Side-chain replacements in a nanobody against a PH domain-containing protein

The target is a PH domain-containing protein from Rhodococcus wratislaviensis.

Target sequence, possibly a single domain: MLTCNSSDDHKDWVDLVLNTTGIREIYGAQRPSLSGADLHEIRLDRHATSALIRCDLADYPANPPRKYSQRGCNTVQIVLALSEISSLSITGWASTMSVDLAIEPGPDGFTLTCRAVPQLDITARWITLTKISAHRNALRGTG

Starting nanobody, numbered sequentially along the chain: EVQLVESGGGVVQPGGSLRLSCVASRIISLGVFVAWYRQTPGNQRDWLATISNTGVAYYADSVKGRFTVSRDNAKNTVYLQMNSLRPEDTALYYCRDFLNNYWGQGTLVTVSS

Modelled complex:
Amino acid sequence: MLTCNSSDDHKDWVDLVLNTTGIREIYGAQRPSLSGADLHEIRLDRHATSALIRCDLADYPANPPRKYSQRGCNTVQIVLALSEISSLSITGWASTMSVDLAIEPGPDGFTLTCRAVPQLDITARWITLTKISAHRNALRGTG
Amino acid sequence: EVQLVESGGGVVQPGGSLRLSCVASRIISLGVFVAWYRQTPGNQRDWLATISNTGVAYYADSVKGRFTVSRDNAKNTVYLQMNSLRPEDTALYYCRDFLNNYWGQGTLVTVSS
């Protein structure tokens, strides 16, 4: 759980990825964390050297869009696309994966990391937020 | 292709300051993320800082507190202000547009007494 507690509290993932207007509008001044995320899928595509990371965010917006409230949603899901990957390491896998994801800039672009199970270390030249959706997770209480 | 041009390098004494500039030539705008690097002969390039198109900056630990990156989108330019320079900062400095993977040719900084 170090994304919110990185060595530089002024940096968060929303400032490090492309296409964030939608998530910023949904969350307003609230900055959704990648700590405690529920990781559902890692999809690798050797063409374009890309990966998709699909996860549910731990934080739900305080003032959700009306369409989310009308559908009874309590969970926001995102898809991050990591493009032009230069380094990839994935170790460990489980049927339930609550993870603390961090994104940091570096010499070859941006590195997405997770220090738990799975351990992830993926460096991409850029990262894009390609999808934002909401649903109801029956395992969560009403938010 | 976009050409990035660095300038502002030179010779400075330890403790001195320099301001480097990185400008995109022609009609192409700098991308969302622009970074500064430096390199000495025989070594890999060291990442120094990255700045977004909204002005949010990130720094390597080695230069945090001494270097400041800034951006003027109207001038299509990114700057690197280097303060409290040390002899180990001697290097070829260049910028990179992450999205398009464009690099500049570099500007030489020499810190010596």
């Amino acid at each position: 759980m170090l994304t919110c507690n990185s060595s530089d509290d002024h940096k968060d993932w929303v400032d490090l990825v492309l296409n964030t207007t939608g998530i910023r509008e949904i969350y307003g001044a609230q900055r959704p964390s990648l700590s405690g995320a529920d990781l559902h899928e890692i999809r690798l595509d050797r063409h374009a050297t890309s990966a998709l990371i699909r996860c549910d965010l731990a934080d739900y917006p305080a003032n959700p869009p009306r369409k989310y409230s009308q559908r009874g949603c309590n969970t926001v899901q995102i898809v991050l696309a990591l493009s032009e990957i230069s380094s990839l390491s994935i170790t460990g896998w489980a049927s339930t994966m609550s993870v603390d994801l961090a994104i940091e800039p570096g010499p070859d672009g941006f590195t997405l990391t997770c220090r738990a199970v799975p351990q992830l270390d993926i460096t991409a030249r850029w990262i894009t937020l390609t999808k934002i959706s909401a649903h109801r997770n029956a395992l969560r209480g009403t938010g | 292709e976009v050409q990035l041009v660095e300038s502002g390098g030179g010779v400075v004494q330890p403790g001195g300051s320099l301001r480097l500039s990185c400008v995109a030539s022609r009609i192409i705008s700098l991308g969302v993320f622009v970074a500064w690097y430096r390199q000495t002969p025989g070594n890999q390039r060291d990442w120094l800082a990255t700045i977004s198109n909204t002005g949010v900056a990130y720094y390597a630990d080695s230069v945090k507190g001494r270097f400041t990156v800034s951006r003027d989108n109207a001038k299509n330019t990114v700057y690197l202000q280097m303060n409290s320079l040390r002899p180990e900062d001697t290097a070829l400095y260049y910028c990179r547009d992450f999205l398009n993977n464009y690099w500049g040719q570099g500007t030489l900084v020499t810190v010596s007494s």

All structures and outcomes here are computed predictions, and none has been tested experimentally.

Trial 1. Following the replacement of binder Phe33 with Leu, the complex was predicted to be less stable. Phe33, in CDR1, had rested against the target's Leu16 and Phe110, whereas the variant could not be placed reliably. Leucine is also hydrophobic, but its branched shape may have fitted that surface less well than a flat ring. The starting design remained the template, meaning the best design so far and the basis for further replacements.

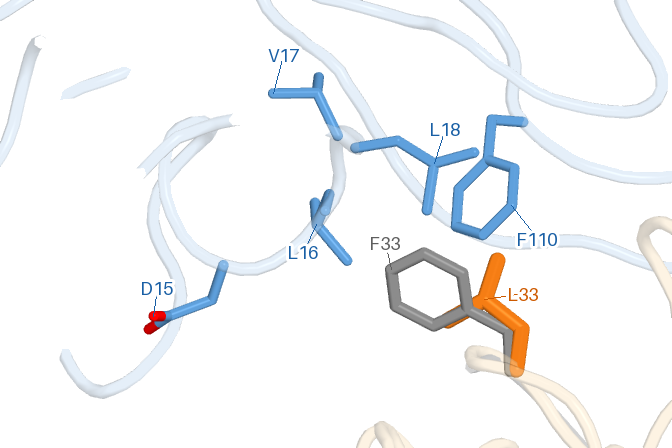
Phe33 to Leu laid onto the earlier design's pose, with the old side chain gray, the new one orange and target residues, including Leu16 and Phe110, blue. In every panel, a dashed line is a polar contact in that particular model; only those that persist from model to model count as bonds in the text.

Trial 2. The variant combining Val32 to Pro, Phe33 to Asn and Leu99 to Tyr probably bound more strongly, going by the prediction. Pro32 kept valine's contact with target Leu18. Asn33 still touched target Phe110 but traded packing against Leu16 for a hydrogen bond to its backbone. In CDR3, Tyr99 lost leucine's backbone hydrogen bond to target Arg125, kept the contact with Trp126 and also reached Leu18. Binder Thr54 picked up a hydrogen bond to target Asp15. No single replacement could be credited, and all three entered the template.

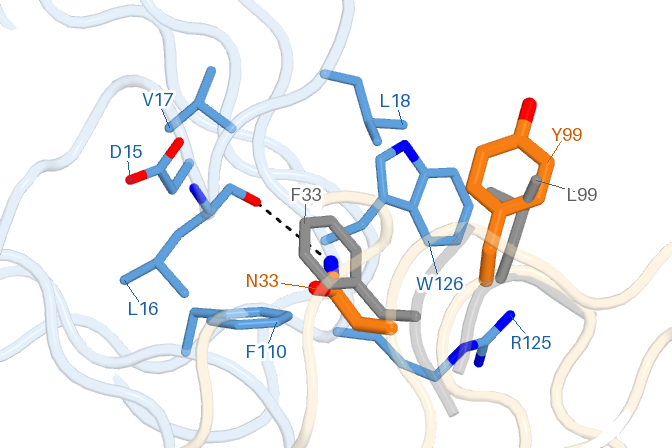
Phe33 to Asn and Leu99 to Tyr, with target Leu16, Leu18, Phe110, Arg125 and Trp126.

Trial 3. One would have expected the Ser52 to Ile variant to bind more weakly than the template. Ser52, in CDR2, had formed a hydrogen bond to the backbone of target Asp15. Isoleucine has no hydroxyl and needs more room, so it may have crowded this close approach. No dependable binding arrangement emerged, and serine stayed.

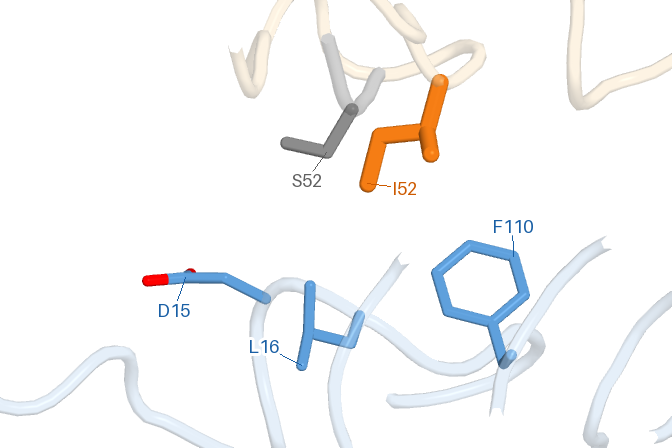
Ser52 to Ile, with target Asp15, Leu16 and Phe110.

Trial 4. Consider Thr50 to Tyr, which hurt predicted binding badly. The small threonine in CDR2 had sat against target Pro105. The variant's position on the target was uncertain, but a plausible reading is that a tyrosine ring was too large for the space between the proteins. It was not kept.

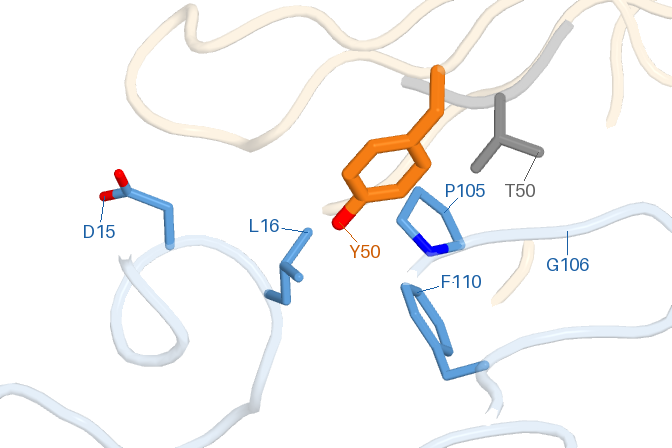
Thr50 to Tyr, with target Leu16, Pro105, Gly106 and Phe110.

Trial 5. Predicted binding after Asn33 to Leu was far worse than that of the template. Asparagine had combined a hydrogen bond to the backbone of target Leu16 with packing against Phe110. Leucine is similar in size but has no polar group to offer that backbone, which may be why the model again found no convincing complex. Leucine had now fared worse than both phenylalanine and asparagine here, and Asn33 stayed.

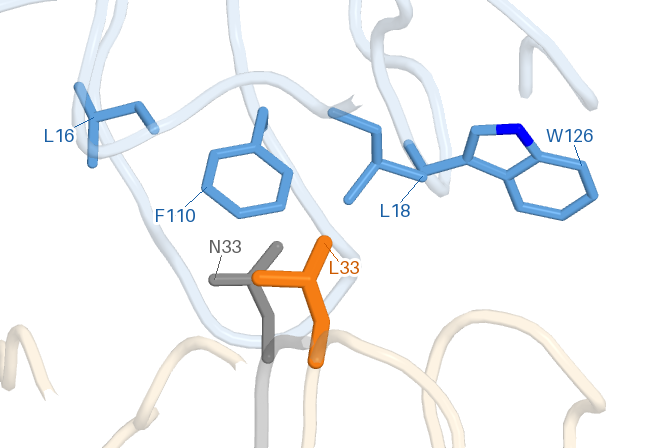
Asn33 to Leu, with target Leu16, Leu18, Phe110 and Trp126.

Trial 6. Bearing the Pro32 to Phe replacement, the binder was predicted to hold the target much less strongly. Proline, like valine before it, had made a compact hydrophobic contact with target Leu18. Phenylalanine gave no trustworthy placement, perhaps because its ring was too bulky or because CDR1 lost proline's backbone restraint. The template was unchanged.

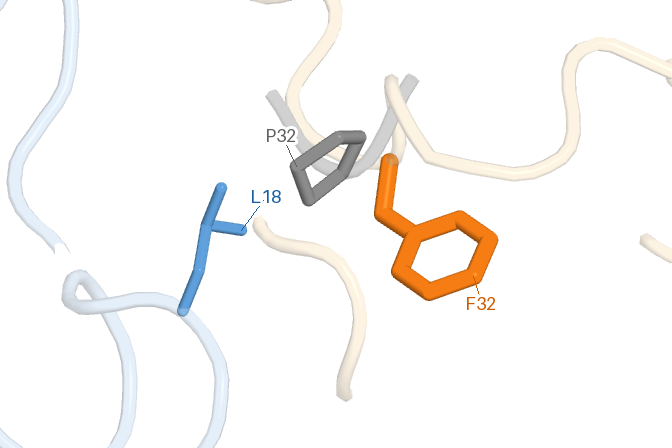
Pro32 to Phe, with target Leu18.

Trial 7. Following Phe98 to Leu, Tyr99 to Asp and Asn101 to Gly, the modelled complex was far less stable. In the template, Phe98 lay against target Gly109, Phe110 and Arg125, with a backbone hydrogen bond to Arg125. Tyr99 covered target Leu18 and Trp126, and Asn101 leaned on Arg125. The variant could not be positioned with confidence. Removing two aromatic rings and putting a charge by a hydrophobic patch could have undermined CDR3, but the effects could not be separated. All three were dropped.

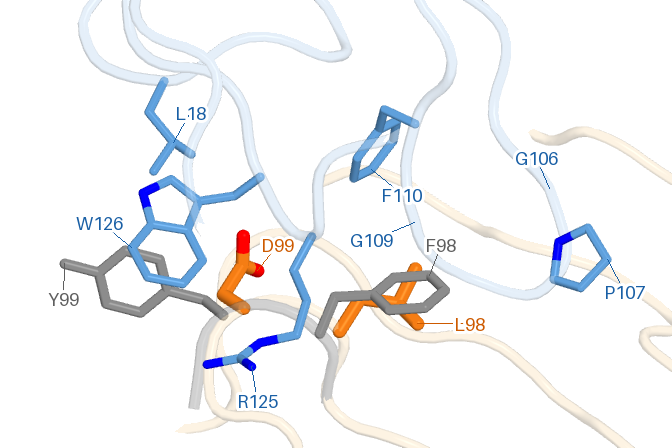
Phe98 to Leu and Tyr99 to Asp laid onto the earlier design's pose, with target Leu18, Gly109, Phe110, Arg125 and Trp126.

Trial 8. The Tyr58 to His variant probably bound much less strongly, according to the model. Tyr58, in CDR2, had packed against target Leu16 and Pro105. Histidine is aromatic too, but smaller and more polar, so it presumably covered these nonpolar residues poorly. Its own contacts could not be established, and tyrosine stayed.

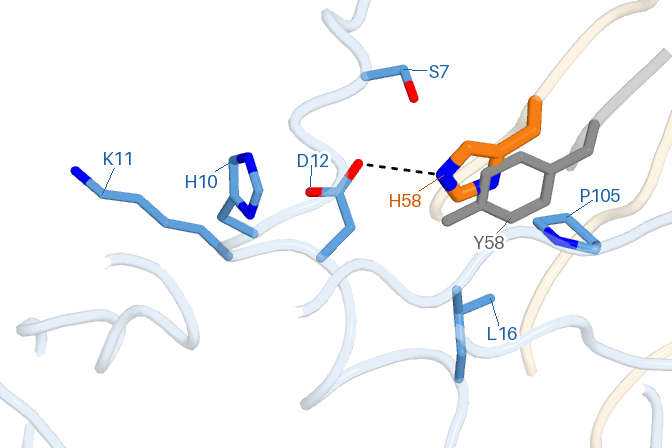
Tyr58 to His, with target Lys11, Leu16 and Pro105.

Trial 9. One would have expected the variant with Thr54 to Asp, Tyr58 to Glu and Phe98 to Tyr to bind far more weakly than the template. It had no well-defined binding mode. Asp54 put a negative charge where threonine had hydrogen bonded to the acidic target Asp15. Glu58 removed the ring from target Leu16 and Pro105, and Tyr98 added a hydroxyl to the ring lying on target Gly109, Phe110 and Arg125. Any of these might have contributed, and none was kept.

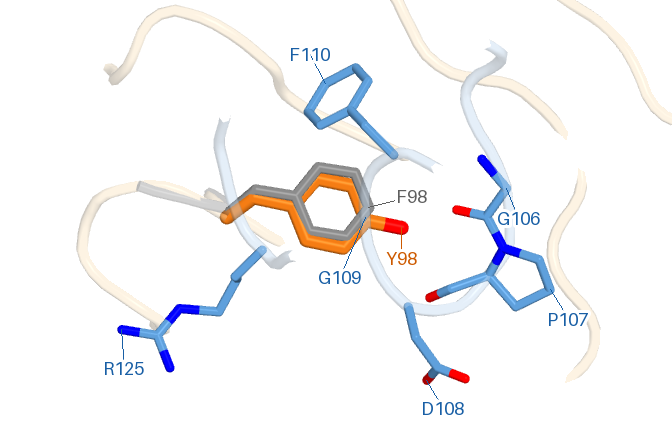
Phe98 to Tyr laid onto the earlier design's pose, with target Gly109, Phe110 and Arg125.

Trial 10. Next came Tyr99 to Arg, which hurt predicted binding. Tyrosine had spanned target Leu18 and Trp126, and the variant produced no reliable complex. Arginine can stack on tryptophan, but a flexible, charged side chain probably suited this hydrophobic patch less well, particularly with the target's Arg125 next door. Tyr99 was retained.

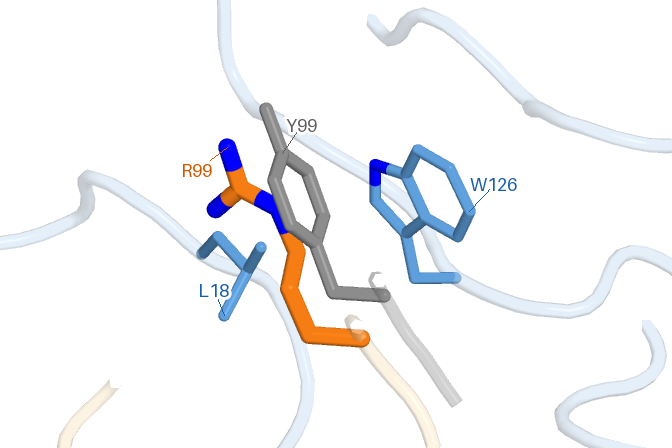
Tyr99 to Arg, with target Leu18 and Trp126.

Trial 11. Computed binding after Ser29 to Pro was better than that of the template. Neither residue at this CDR1 position touched the target consistently, so contacts did not explain the gain. Proline restricts the backbone and may have held the loop in a shape suited to binding. Pro29 joined the template.

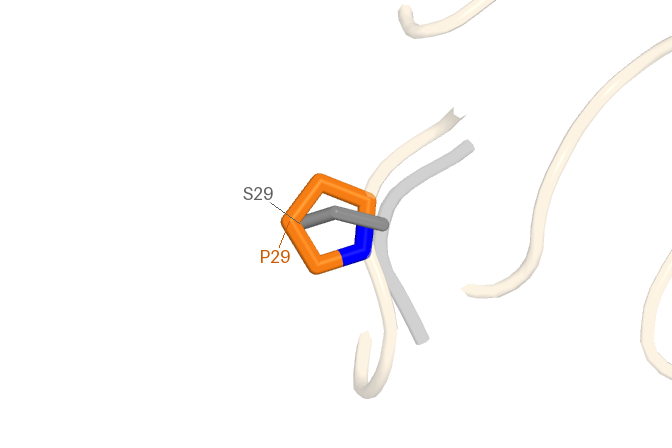
Ser29 to Pro, with no target residue close enough to be drawn.

Trial 12. Bearing the Tyr58 to Trp replacement, the binder was predicted to bind more strongly. Tryptophan preserved tyrosine's packing on target Leu16 and Pro105 and extended it to Lys11 and Asp15. Together with the histidine result, this suggested that the site rewards a broad, largely nonpolar ring, which can also lie against the carbon portions of charged side chains. Trp58 was carried forward.

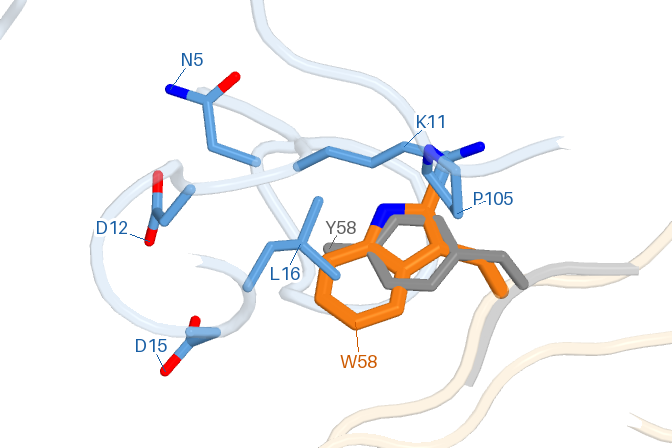
Tyr58 to Trp, with target Lys11, Asp15, Leu16 and Pro105.

Trial 13. Following Ser52 to Gly, Trp58 to Tyr and Tyr59 to Asn, the predicted complex was about equally stable. Gly52 only grazed target Asp15, losing serine's hydrogen bond. Tyr58 touched target Lys11, Leu16 and Pro105 but not Asp15, and position 59 had no lasting contact before or after. Possibly in compensation, binder Thr54 regained a hydrogen bond to target Asp15, and binder Phe98 reached target Asp108. The Ser52 bond was thus dispensable in this combination, hinting that isoleucine's problem had been bulk. The template stayed as it was.

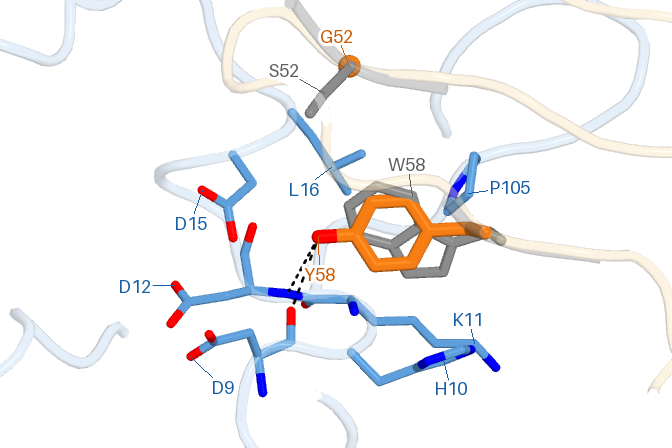
Trp58 to Tyr and Ser52 to Gly, with target Lys11, Asp15, Leu16 and Pro105.

Trial 14. In the model, the Phe98 to Thr variant probably bound much less strongly, and its placement was unresolved. Threonine could in principle keep the backbone hydrogen bond to target Arg125, but is too short to cover Gly109, Phe110 and Arg125 as the ring had. Because this replacement came alone, it pointed to the Phe98 side chain as an anchor. Phenylalanine stayed.

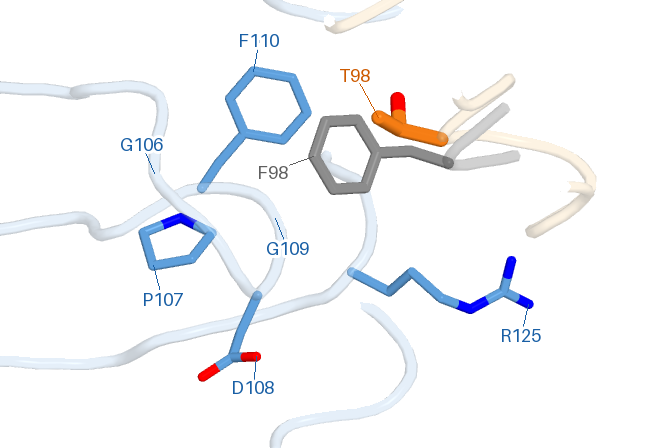
Phe98 to Thr, with target Gly109, Phe110 and Arg125.

Trial 15. One would have expected the Asn101 to Asp variant to bind far more weakly than the template. Yet aspartate kept asparagine's packing against target Arg125 and added a salt bridge to it, so the contacts did not account for the loss. The cost of stripping water from a charged group, or a disturbance of CDR3, may have outweighed the attraction. Asn101 was kept.

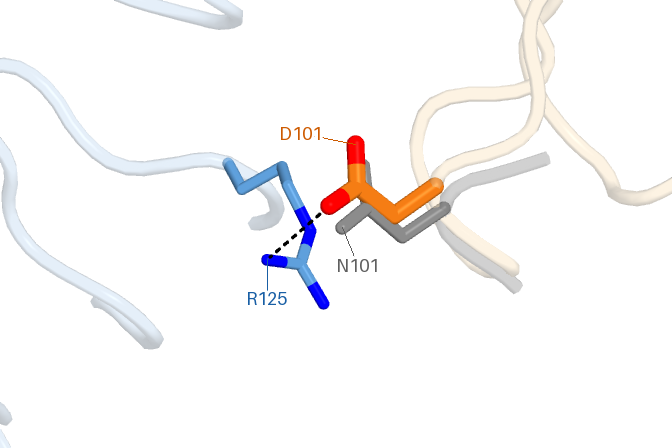
Asn101 to Asp, with target Arg125.

Trial 16. Now take Trp58 to Gln, which hurt predicted binding severely. Tryptophan had lain across target Lys11, Asp15, Leu16 and Pro105, while the glutamine variant found no credible fit. As with histidine, a smaller and more polar side chain seemed unable to stand in for a large ring. Trp58 remained.

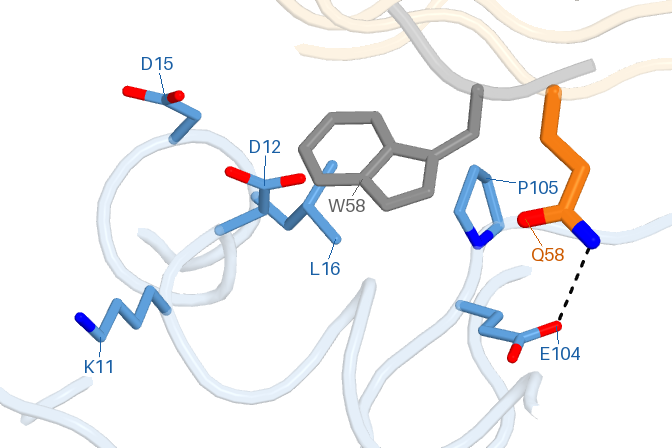
Trp58 to Gln, with target Lys11, Asp15, Leu16 and Pro105.

Trial 17. Predicted binding after Asn33 to Tyr was far worse than that of the template. Tyrosine still hydrogen bonded to the backbone of target Leu16 and touched Phe110, and it also reached Leu18 and Trp126. Binder Trp58 gained contact with target Phe110, binder Phe98 reached target Pro107, and binder Arg96 formed a salt bridge with target Asp108. However, binder Tyr37, Trp47 and Thr50 lost their packing on target Pro107, Gly106 and Pro105, respectively. The larger residue may have shifted the nanobody and loosened its seat on that stretch. Asn33 stayed.

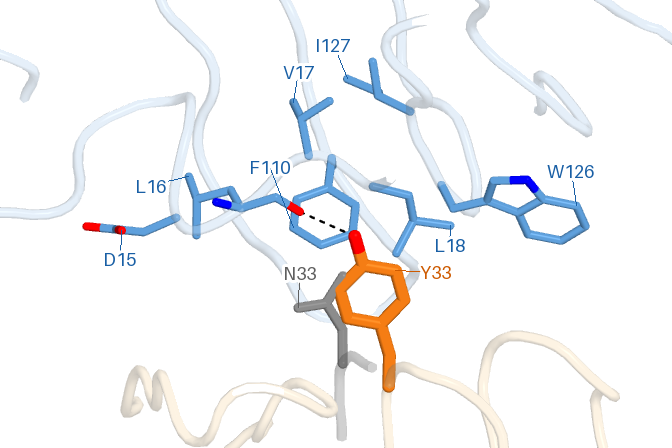
Asn33 to Tyr, with target Leu16, Leu18, Phe110 and Trp126.

The best design overall was the one from trial 12, carrying Ser29 to Pro, Val32 to Pro, Phe33 to Asn, Tyr58 to Trp and Leu99 to Tyr. Its predicted binding was far better than that of the starting nanobody, though the modelled interface was only moderately certain.

Its sequence: EVQLVESGGGVVQPGGSLRLSCVASRIIPLGPNVAWYRQTPGNQRDWLATISNTGVAWYADSVKGRFTVSRDNAKNTVYLQMNSLRPEDTALYYCRDFYNNYWGQGTLVTVSS

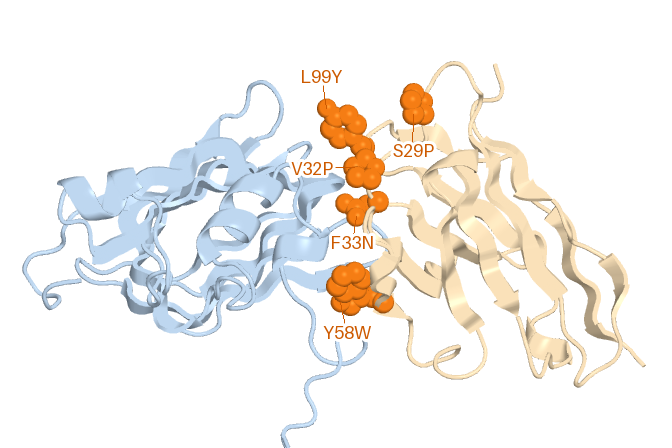
The whole final complex, with the target pale blue, the binder pale orange and side chains that differ from the start as orange spheres.

For this target, the predictions favored aromatic side chains at three binder positions: Trp58 over target Lys11, Asp15, Leu16 and Pro105; Phe98 against target Gly109, Phe110 and Arg125; and Tyr99 across target Leu18 and Trp126. Tyrosine was a workable second choice at 58. Framework residues Tyr37 and Trp47 were never varied, but their hold on the target's Pro105 to Pro107 stretch, including a hydrogen bond from Tyr37 to the Pro107 backbone, looked worth preserving.

Elsewhere the predictions favored compact binder residues: Pro32 on target Leu18, Asn33 bonded to the target's Leu16 backbone, Thr50 on target Pro105 and Phe110, a small residue at 52 beside target Asp15, and neutral Asn101 on target Arg125. Pro29 helped without any steady contact. They disfavored bulk at 32, 50 and 52, leucine or tyrosine at 33, smaller polar residues at 58 and 98, arginine at 99 and aspartate at 101, even when the replacement brought extra contacts or a salt bridge.